# Minibinder against phosphoglycolate phosphatase (Moorella): the mutations, one variant at a time

The target is phosphoglycolate phosphatase from Moorella; the chain used here may be a single domain of it.

Target sequence: MIKVAIFDLDDTLYNELDFVKSGYLAVAQEISRYVGMKTEDIYLNIWTLYYENKEFVFDRLLKLYGINNQYSPEMLLHLYRNHKSNIKLFRDAQYIIKVLKNKGISLAIITDGNYVSQENKIRSLNLASYFDLIVYTDKFGKNYWKPHPRAYKFVLDYFKVKSYEACYIGDNPIKDFIAPNKLGMQTYQIIRSSGLYSKFTPPSEGKPNKVIYSLEELEELIL

Starting binder, 86 residues: MSEIFEALDFLMDLLSDEMLLKFLRLMRRIRKSSSNIEGFTFEDFIREVAEEFSDLSDEQWEEFRRALRAFYEFLKENNRSMYKLF

Computed backbone of the complex, before any changes:
Amino acid sequence: MIKVAIFDLDDTLYNELDFVKSGYLAVAQEISRYVGMKTEDIYLNIWTLYYENKEFVFDRLLKLYGINNQYSPEMLLHLYRNHKSNIKLFRDAQYIIKVLKNKGISLAIITDGNYVSQENKIRSLNLASYFDLIVYTDKFGKNYWKPHPRAYKFVLDYFKVKSYEACYIGDNPIKDFIAPNKLGMQTYQIIRSSGLYSKFTPPSEGKPNKVIYSLEELEELIL
Amino acid sequence: MSEIFEALDFLMDLLSDEMLLKFLRLMRRIRKSSSNIEGFTFEDFIREVAEEFSDLSDEQWEEFRRALRAFYEFLKENNRSMYKLF
């Protein structure tokens, strides 16, 4: 009997691309005020740089406009990480969170990524009011990001449950399921049409127990 | 101009990364060459499209054709004109 449901955040509960869009818009607005160009043109240039090469986008943006004397890549990254986002949960995420909570299932999040960015997302989505535990792997250190088992063990210890009484739901078959599989947890991969990893084949030790196409399916699988 | 963000969002959901980059470059070229909305004709648009997309594989042409059809219907359903995006 499942007592704890553990969710990934990005591309599981909400569309991470929406956070990137609002973040790049915030950066474009800031640059627009300084260089006097239309926000839209700067925004398009950010995305063009991104799709040409995903590395060092802010470094290359500053070079494009010749403003390295006014801004640093670190300043733009800080603005990006701290921007006020207008992200929303997927509809099926809203549904399943309420259903599971009403049935007495404990809810946790394990999320990788820079702590400032991830805390911003949690706050923007108002998830602390629904989730009993939120684990930011970055607070343990980058070496403890998935697939390291530390965050998963921390959740099991926090709720004082056996691994077979917990499930993990994530979107990334490369890293999400290795540790929970080894611990003996139930694992579900959510397939999102917009998801970056939805088409990737998992490594053998990271194969989820089941693939789902809506978080609503969890109602029958764990209740 | 306010529609450009919505159009980009739509195309991001529709296009591969490579095709999206080509479309972003197209938008930049058209916005740079367009001095007046009334001065930018359908023939100008087709010329810019032909220049940016001249080297597509057969598979990329089918992706492009599907994307253009979907985008045209998107603009039509939202009572919008193509030239307002550029």

Nothing here has been tested at the bench: the structures are computed, and so is every effect on binding.

## L20R

The modeled complex suggests that L20R, versus the current lead (here the starting design), loosens binding to the target. Leu20 is on the binder's second helix, where its greasy side chain lies against the target's Tyr51. Arg20 still lies against Tyr51 and adds a hydrogen bond to it. Nearby, though, binder Ile4 loses target Leu44, Leu8 swaps Trp47 for Leu44, and Asp9 gives up its salt bridge with Lys21 for a hydrogen bond to Tyr43. A likely reason is that a long charged side chain suits this greasy spot less well than leucine, and the one new hydrogen bond doesn't make up for it. The starting design remains the lead.

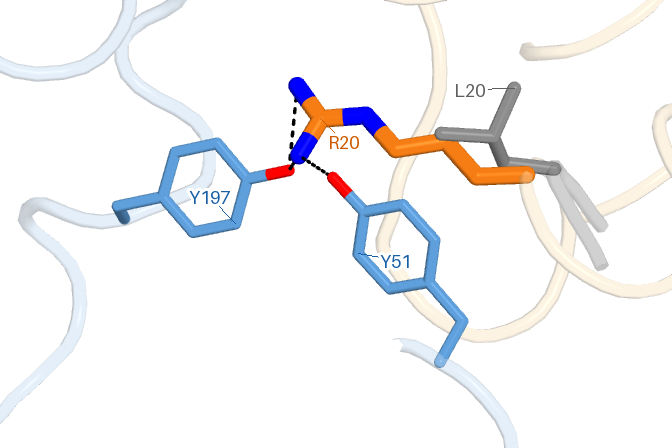
Close-up of L20R, with the old side chain in gray, the new one in orange, and target residues Tyr51 and Tyr197 in blue. Here and below, any dashes link polar atoms that lie close in one sampled model; the text goes by what most predictions agree on, which may be fewer bonds.

## I4A/D17Q

I4A/D17Q likely disfavors complex formation, and the predicted drop is large. In the lead, Ile4 on the binder's first helix rests against Glu40 and Leu44 of the target. Asp17, on the second helix, touches Tyr51 and forms a salt bridge with Lys54. With both changed, the model no longer settles on a trustworthy placement of the binder, so there are no new contacts worth reading. Alanine offers less greasy surface than isoleucine, and glutamine has no charge to pair with Lys54. Either loss could matter, and this variant can't separate them. The lead is unchanged.

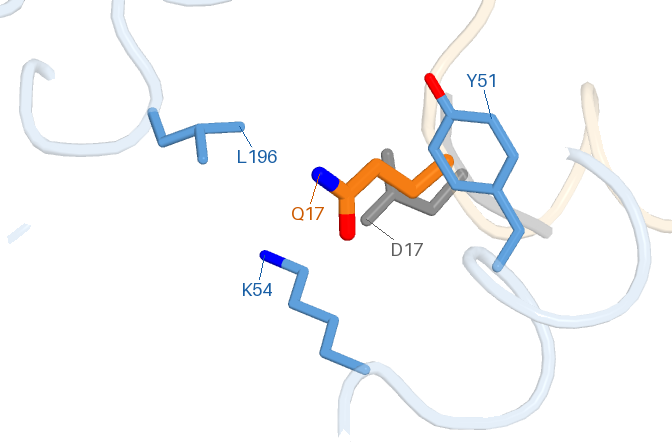
Close-up of D17Q, with target residues Tyr51, Lys54 and Leu196 drawn.

## L24I/R25M

Once L24I/R25M is introduced, the binder becomes a weaker binder, according to the model. Both residues are on the second helix. Leu24 sits against the target's Trp47 and Tyr51; as isoleucine it keeps Tyr51 but trades Trp47 for Leu44. Arg25 lies along Glu52 and forms a salt bridge with it, while Met25 holds no lasting contact with the target. There are gains elsewhere: binder Met12 reaches Lys21, and Arg28 touches Leu44 and hydrogen-bonds to Thr48. The plainest suspect is the missing positive charge opposite Glu52, but the leucine swap came along with it, so the blame stays shared. The starting design is still the one to beat.

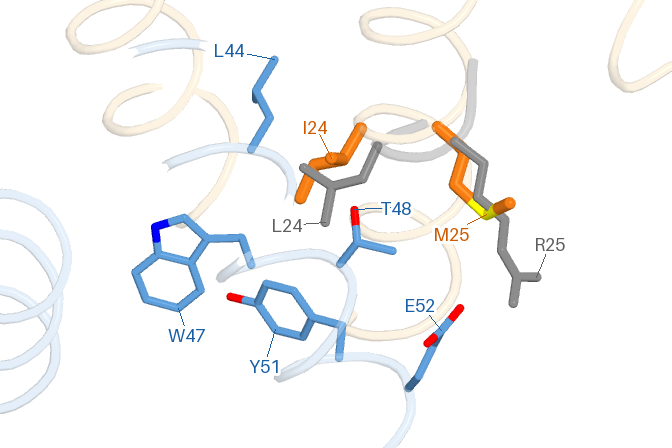
Close-up of L24I and R25M, with target residues Leu44, Trp47, Thr48, Tyr51 and Glu52 drawn.

## F64M

The modeled complex suggests that F64M, versus the current lead, tightens binding to the target. Residue 64 is on the binder's fifth helix, and neither Phe64 nor Met64 makes a lasting contact with the target. The contacts therefore don't explain the gain. An indirect effect through the binder's own fold is possible, but nothing here demonstrates it. F64M is carried forward, and everything below is built on it until stated otherwise. In this new lead's modeled pose, Asp17 still touches Tyr51, but its salt bridge with Lys54 is no longer seen.

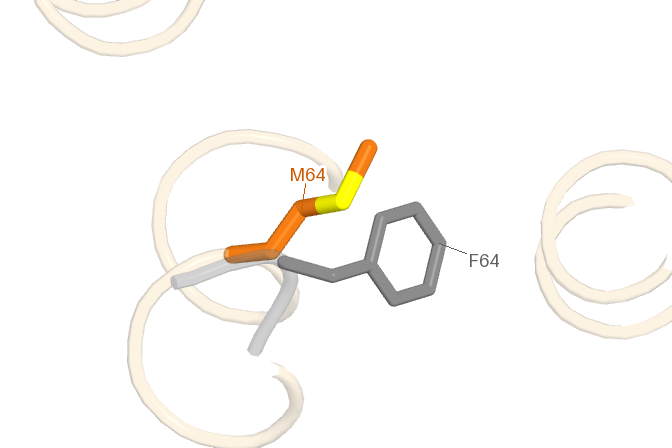
Close-up of F64M, with the old binder laid onto the new pose and no target residue close enough to be drawn.

## D17S/F74Y

D17S/F74Y likely disfavors complex formation. Asp17 touches the target's Tyr51, and Ser17 does the same. The visible change is on the fifth helix: Phe74 lies against Glu40, Asp41 and Leu44 of the target, whereas Tyr74 keeps no stable contact there. Tyrosine's extra hydroxyl makes the ring more polar, which may suit that spot less well. With two mutations at once, that remains a suspicion. The F64M design stays in front.

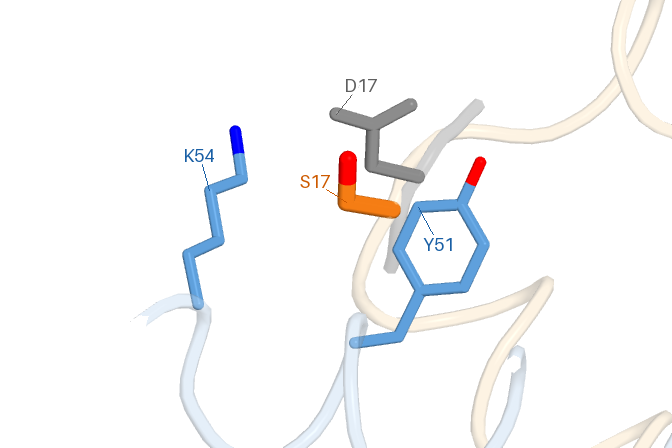
Close-up of D17S, with target residues Tyr51 and Lys54 drawn.

## F5W/R25A

Once F5W/R25A is introduced, the binder becomes a much weaker binder in the model's view. Phe5, on the first helix, nestles among the target's Leu25, Glu40 and Tyr43, and Trp5 touches the same three residues. Arg25 loses everything as alanine: both its contact and its salt bridge with Glu52 disappear. The lost charge pair is the clearest change on paper. Still, tryptophan is bulkier than phenylalanine and might fit poorly despite its unchanged contact list, so neither mutation can be singled out. The lead does not move.

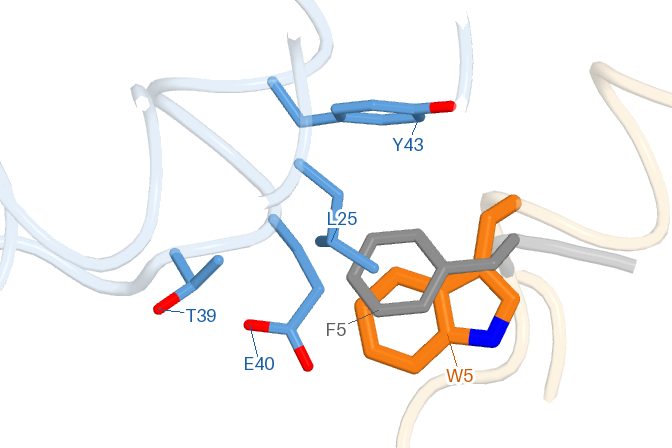
Close-up of F5W, with target residues Leu25, Thr39, Glu40 and Tyr43 drawn.

## L8A/R28E

The modeled complex suggests that L8A/R28E, versus the current lead, loosens binding to the target by a wide margin. Leu8 on the first helix fills space against Tyr43 and Trp47; Ala8 is left with only a faint touch on Leu44. Arg28 on the second helix has a salt bridge with the target's Glu52, and Glu28 has no dependable contact at all. Binder Leu24 also loses Tyr51. Two likely costs add up here, a shrunken greasy side chain and a negative charge facing Glu52, and the variant doesn't say which weighs more. F64M remains the lead.

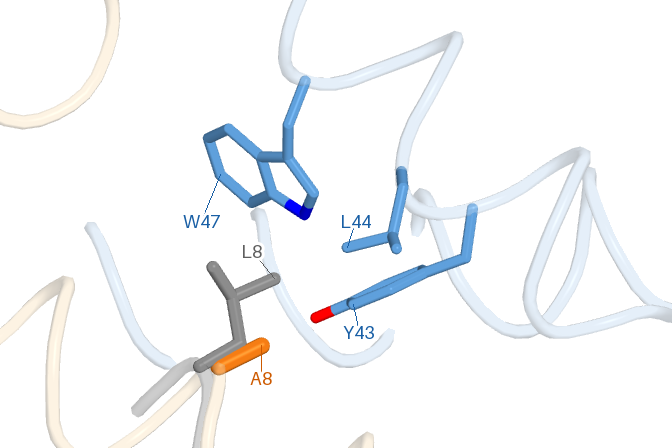
Close-up of L8A, with target residues Tyr43, Leu44 and Trp47 drawn.

## M27L

M27L likely disfavors complex formation. Met27 is on the second helix, but it makes no lasting contact with the target, and neither does Leu27. No other contact is reported to change. The interface gives no explanation for this result, and since both side chains are greasy and similar in size, general chemistry doesn't offer an obvious one either. Methionine stays at 27 in the lead.

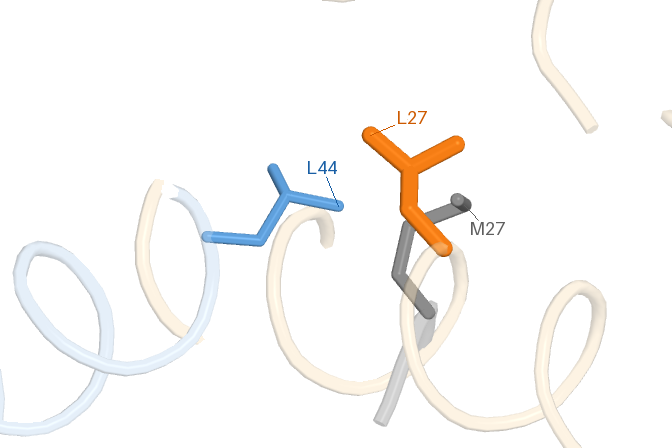
Close-up of M27L, with target residue Leu44 drawn.

## F5Y/L21I

Once F5Y/L21I is introduced, the binder becomes a far weaker binder, as predicted. Yet the contacts look almost untouched. Tyr5 meets the same Leu25, Glu40 and Tyr43 that Phe5 did, and Ile21 on the second helix still sits against Tyr51 and Glu52, as Leu21 did. The only listed loss is that binder Leu24 no longer reaches Tyr51. That seems too little to account for such a large drop, and the pair can't be split from this variant alone. The lead keeps Phe5 and Leu21.

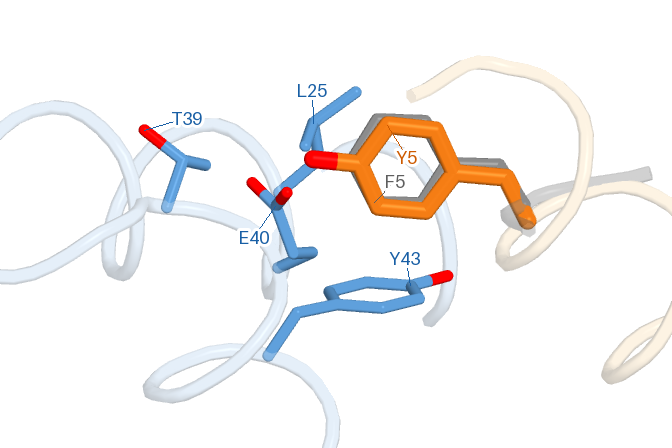
Close-up of F5Y, with target residues Leu25, Thr39, Glu40 and Tyr43 drawn.

## D17S

The modeled complex suggests that D17S, versus the current lead, does not change binding to the target. This is the position 17 mutation on its own. Asp17 touches Tyr51, and so does Ser17. In this lead the aspartate has no salt bridge to lose, which may be why the smaller, uncharged serine costs nothing. It also sheds light on D17S/F74Y: the weakening there points toward F74Y, or toward the combination, rather than D17S itself. A tie doesn't replace the lead, so Asp17 stays.

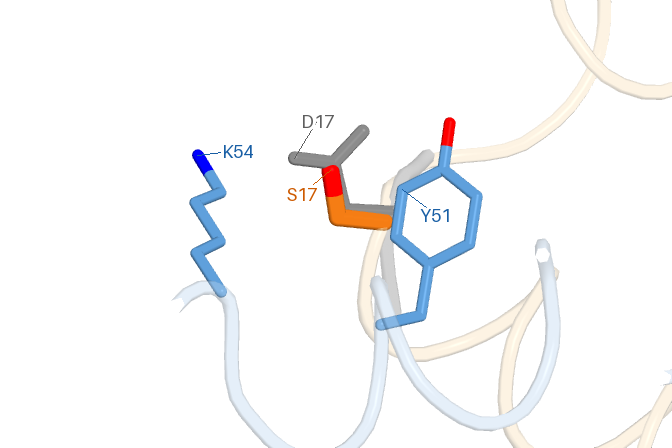
Close-up of D17S, with target residues Tyr51 and Lys54 drawn.

## I4G

I4G likely disfavors complex formation, and strongly. In the current lead Ile4 rests against the target's Glu40, and Gly4 makes no lasting contact. Glycine has no side chain to offer the target, and it also tends to loosen a helix, so both effects may contribute. The earlier I4A/D17Q result fits with a need for bulk here, although that variant changed two positions. Ile4 is kept.

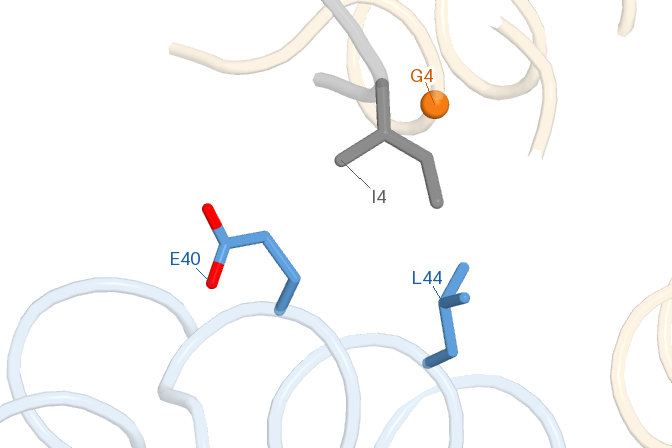
Close-up of I4G, with target residues Glu40 and Leu44 drawn.

## L24I

Once L24I is introduced, the binder becomes a weaker binder, the model predicts. Leu24 lies against Trp47, Thr48 and Tyr51 of the target. Ile24 keeps Trp47 and Tyr51, and exchanges Thr48 for Leu44. Around it, Met12 gains Leu17, while Arg28 gains contact with Leu44 and a hydrogen bond to Thr48. On a simple tally this should look fine, so the contacts don't explain the loss. Isoleucine matches leucine in size and greasiness but branches differently, and the site may be sensitive to that shape. In L24I/R25M, then, the leucine swap may well have carried part of the cost. F64M still leads.

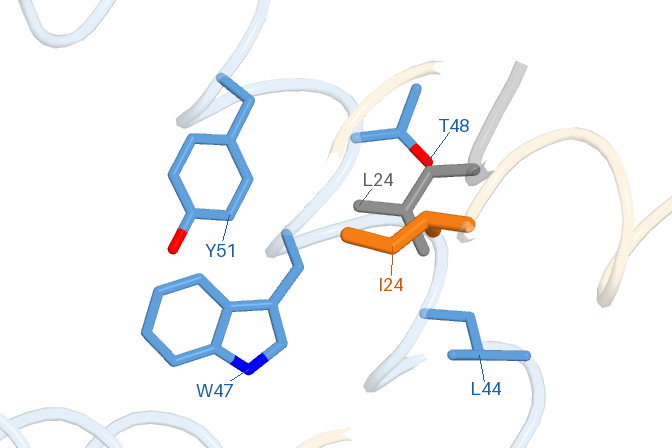
Close-up of L24I, with target residues Leu44, Trp47, Thr48 and Tyr51 drawn.

## F5Y/M12F

The modeled complex suggests that F5Y/M12F, versus the current lead, tightens binding to the target. Both positions are on the first helix. Tyr5 keeps Phe5's contacts with Leu25, Glu40 and Tyr43 and adds a hydrogen bond to the backbone of Glu40. Met12 touches only Trp47, whereas Phe12 reaches Leu17, Lys21, Trp47 and Tyr51. Leu8 loses Trp47 in exchange. A broad aromatic ring among greasy and aromatic target residues is a plausible source of the gain, as is the new hydrogen bond, but the two arrive together and can't be ranked. Both mutations are carried forward alongside F64M as the new lead.

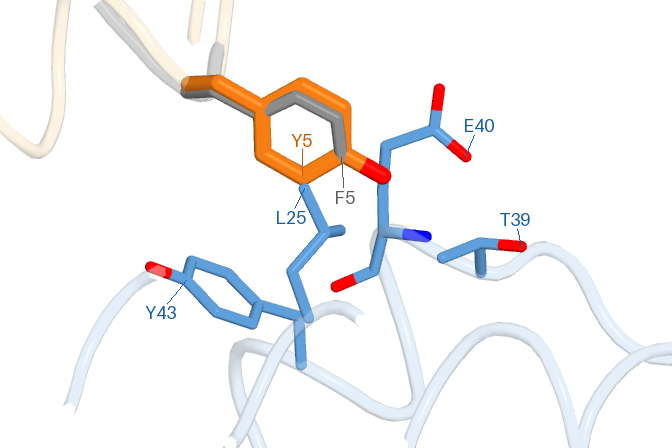
Close-up of F5Y, with target residues Leu25, Thr39, Glu40 and Tyr43 drawn.

## R25K

R25K likely leaves complex formation unaffected. Arg25 lies along the target's Glu52 with a salt bridge. Lys25 still lies along Glu52, though the salt bridge itself is no longer registered. Lysine keeps the positive charge, which is probably enough to stay on good terms with an acidic neighbor. With no predicted gain, Arg25 stays in the lead.

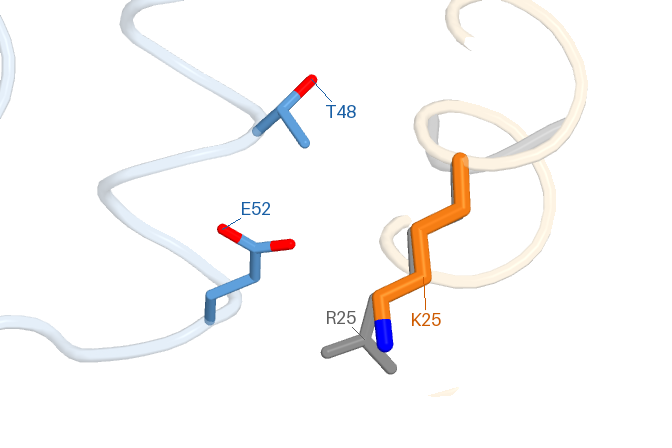
Close-up of R25K, with target residues Thr48 and Glu52 drawn.

## L20M

Once L20M is introduced, the binder becomes neither a tighter nor a weaker binder, by prediction. Leu20 rests against the target's Tyr51, and Met20 does the same. Both are uncharged, greasy and of similar size, so an even result is unsurprising. Compare L20R, where the charged replacement is predicted to cost binding. The lead carries on with Leu20.

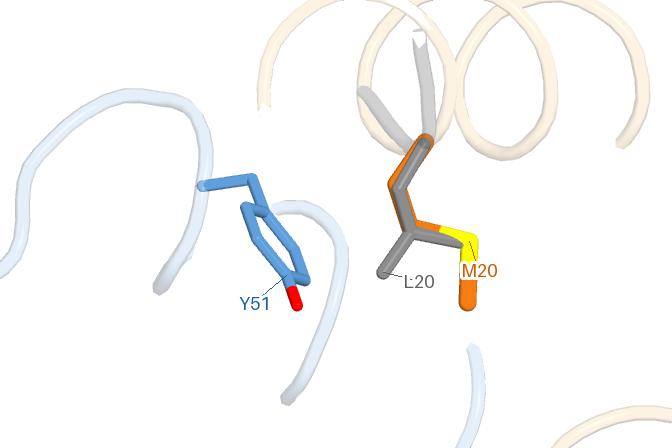
Close-up of L20M, with target residue Tyr51 drawn.

## S2K/R28N

The modeled complex suggests that S2K/R28N, versus the current lead, loosens binding to the target, and by a lot. Ser2, in the loop at the binder's start, touches Glu40, and Lys2 does too. Arg28 is where contacts fall away: it sits against Thr48 and pairs with Glu52, while Asn28 only grazes Asn45 and Thr48. Further off, binder Arg31 loses its hydrogen bond to the backbone of Asp41, and Glu77 loses its salt bridge with Lys38. Asparagine is shorter and uncharged, so it can't replace the pairing with Glu52. That makes R28N the likelier culprit, without clearing S2K. The lead is unchanged.

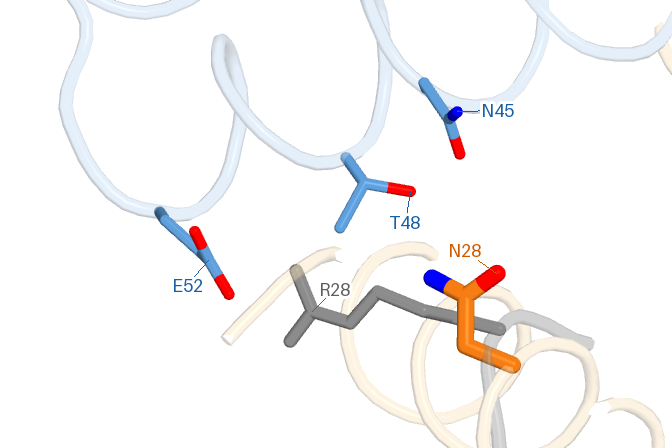
Close-up of R28N, with target residues Asn45, Thr48 and Glu52 drawn.

## Y5E/F12D

Y5E/F12D likely disfavors complex formation, again by a large margin. Tyr5 gives up Leu25, Glu40 and its hydrogen bond; Glu5 touches Lys21 and Tyr43 instead. Phe12 gives up its broad contact, and Asp12 merely brushes Leu17 and Tyr51. The whole binder shifts in the model. Ile4 picks up Tyr43, Leu8 trades Tyr43 for Trp47, Leu21 gains Thr48, Leu24 loses it, and Arg28 loses its salt bridge with Glu52. Swapping two aromatic rings for acids in a largely greasy patch probably explains much of this, though the two positions can't be weighed separately. The lead stands.

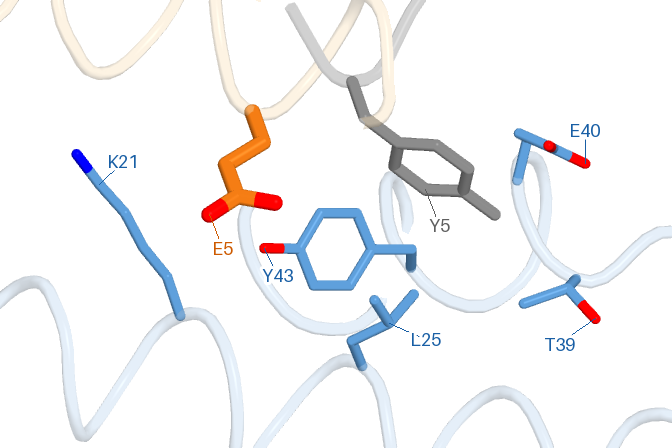
Close-up of Y5E, with target residues Lys21, Leu25, Thr39, Glu40 and Tyr43 drawn.

## Where the design ends up

The best design overall is the starting binder plus F5Y, M12F and F64M, and it is predicted to bind far better than the start.

Final binder: MSEIYEALDFLFDLLSDEMLLKFLRLMRRIRKSSSNIEGFTFEDFIREVAEEFSDLSDEQWEEMRRALRAFYEFLKENNRSMYKLF

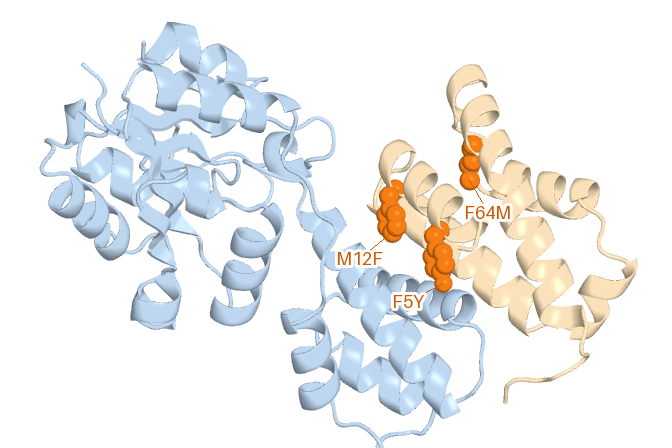
The whole final complex, with the target in pale blue, the binder in pale orange, and the side chains that differ from the start as orange spheres.

## What this target wants from a binder

The predictions favor a greasy, partly aromatic face on the binder's first two helices, set against the target's Leu44, Trp47 and Tyr51, with charges placed around it.

On the first helix, position 4 wants a bulky greasy residue: glycine alone is predicted to be very costly. Position 8 probably wants leucine's bulk too, though alanine was only tried alongside R28E. Position 5 favors an aromatic ring, and tyrosine does well together with Phe12; the same tyrosine sits in a far weaker variant with L21I, so it guarantees nothing. Position 12 appears to reward a large aromatic. Acids at 5 and 12 together are best avoided.

On the second helix, position 20 accepts leucine or methionine but not arginine, and position 24 prefers leucine to isoleucine. Position 17 is forgiving, at least toward serine. Positions 25 and 28 face the target's acidic Glu52. Lysine can stand in for arginine at 25, while variants that lose the positive charge at either position all come out weaker, each with a second mutation in play.

Some contacts in the final model look sensible but were never directly tested: Asp9 with Lys21, Arg31 with Asp41, and Glu77 with Lys38. Each puts opposite charges together, so keeping them is the cautious choice. Phe74 is probably best left alone too. Lastly, M27L and F64M both shift the prediction without touching the target, so residues outside the interface deserve attention, even when the contacts can't say why.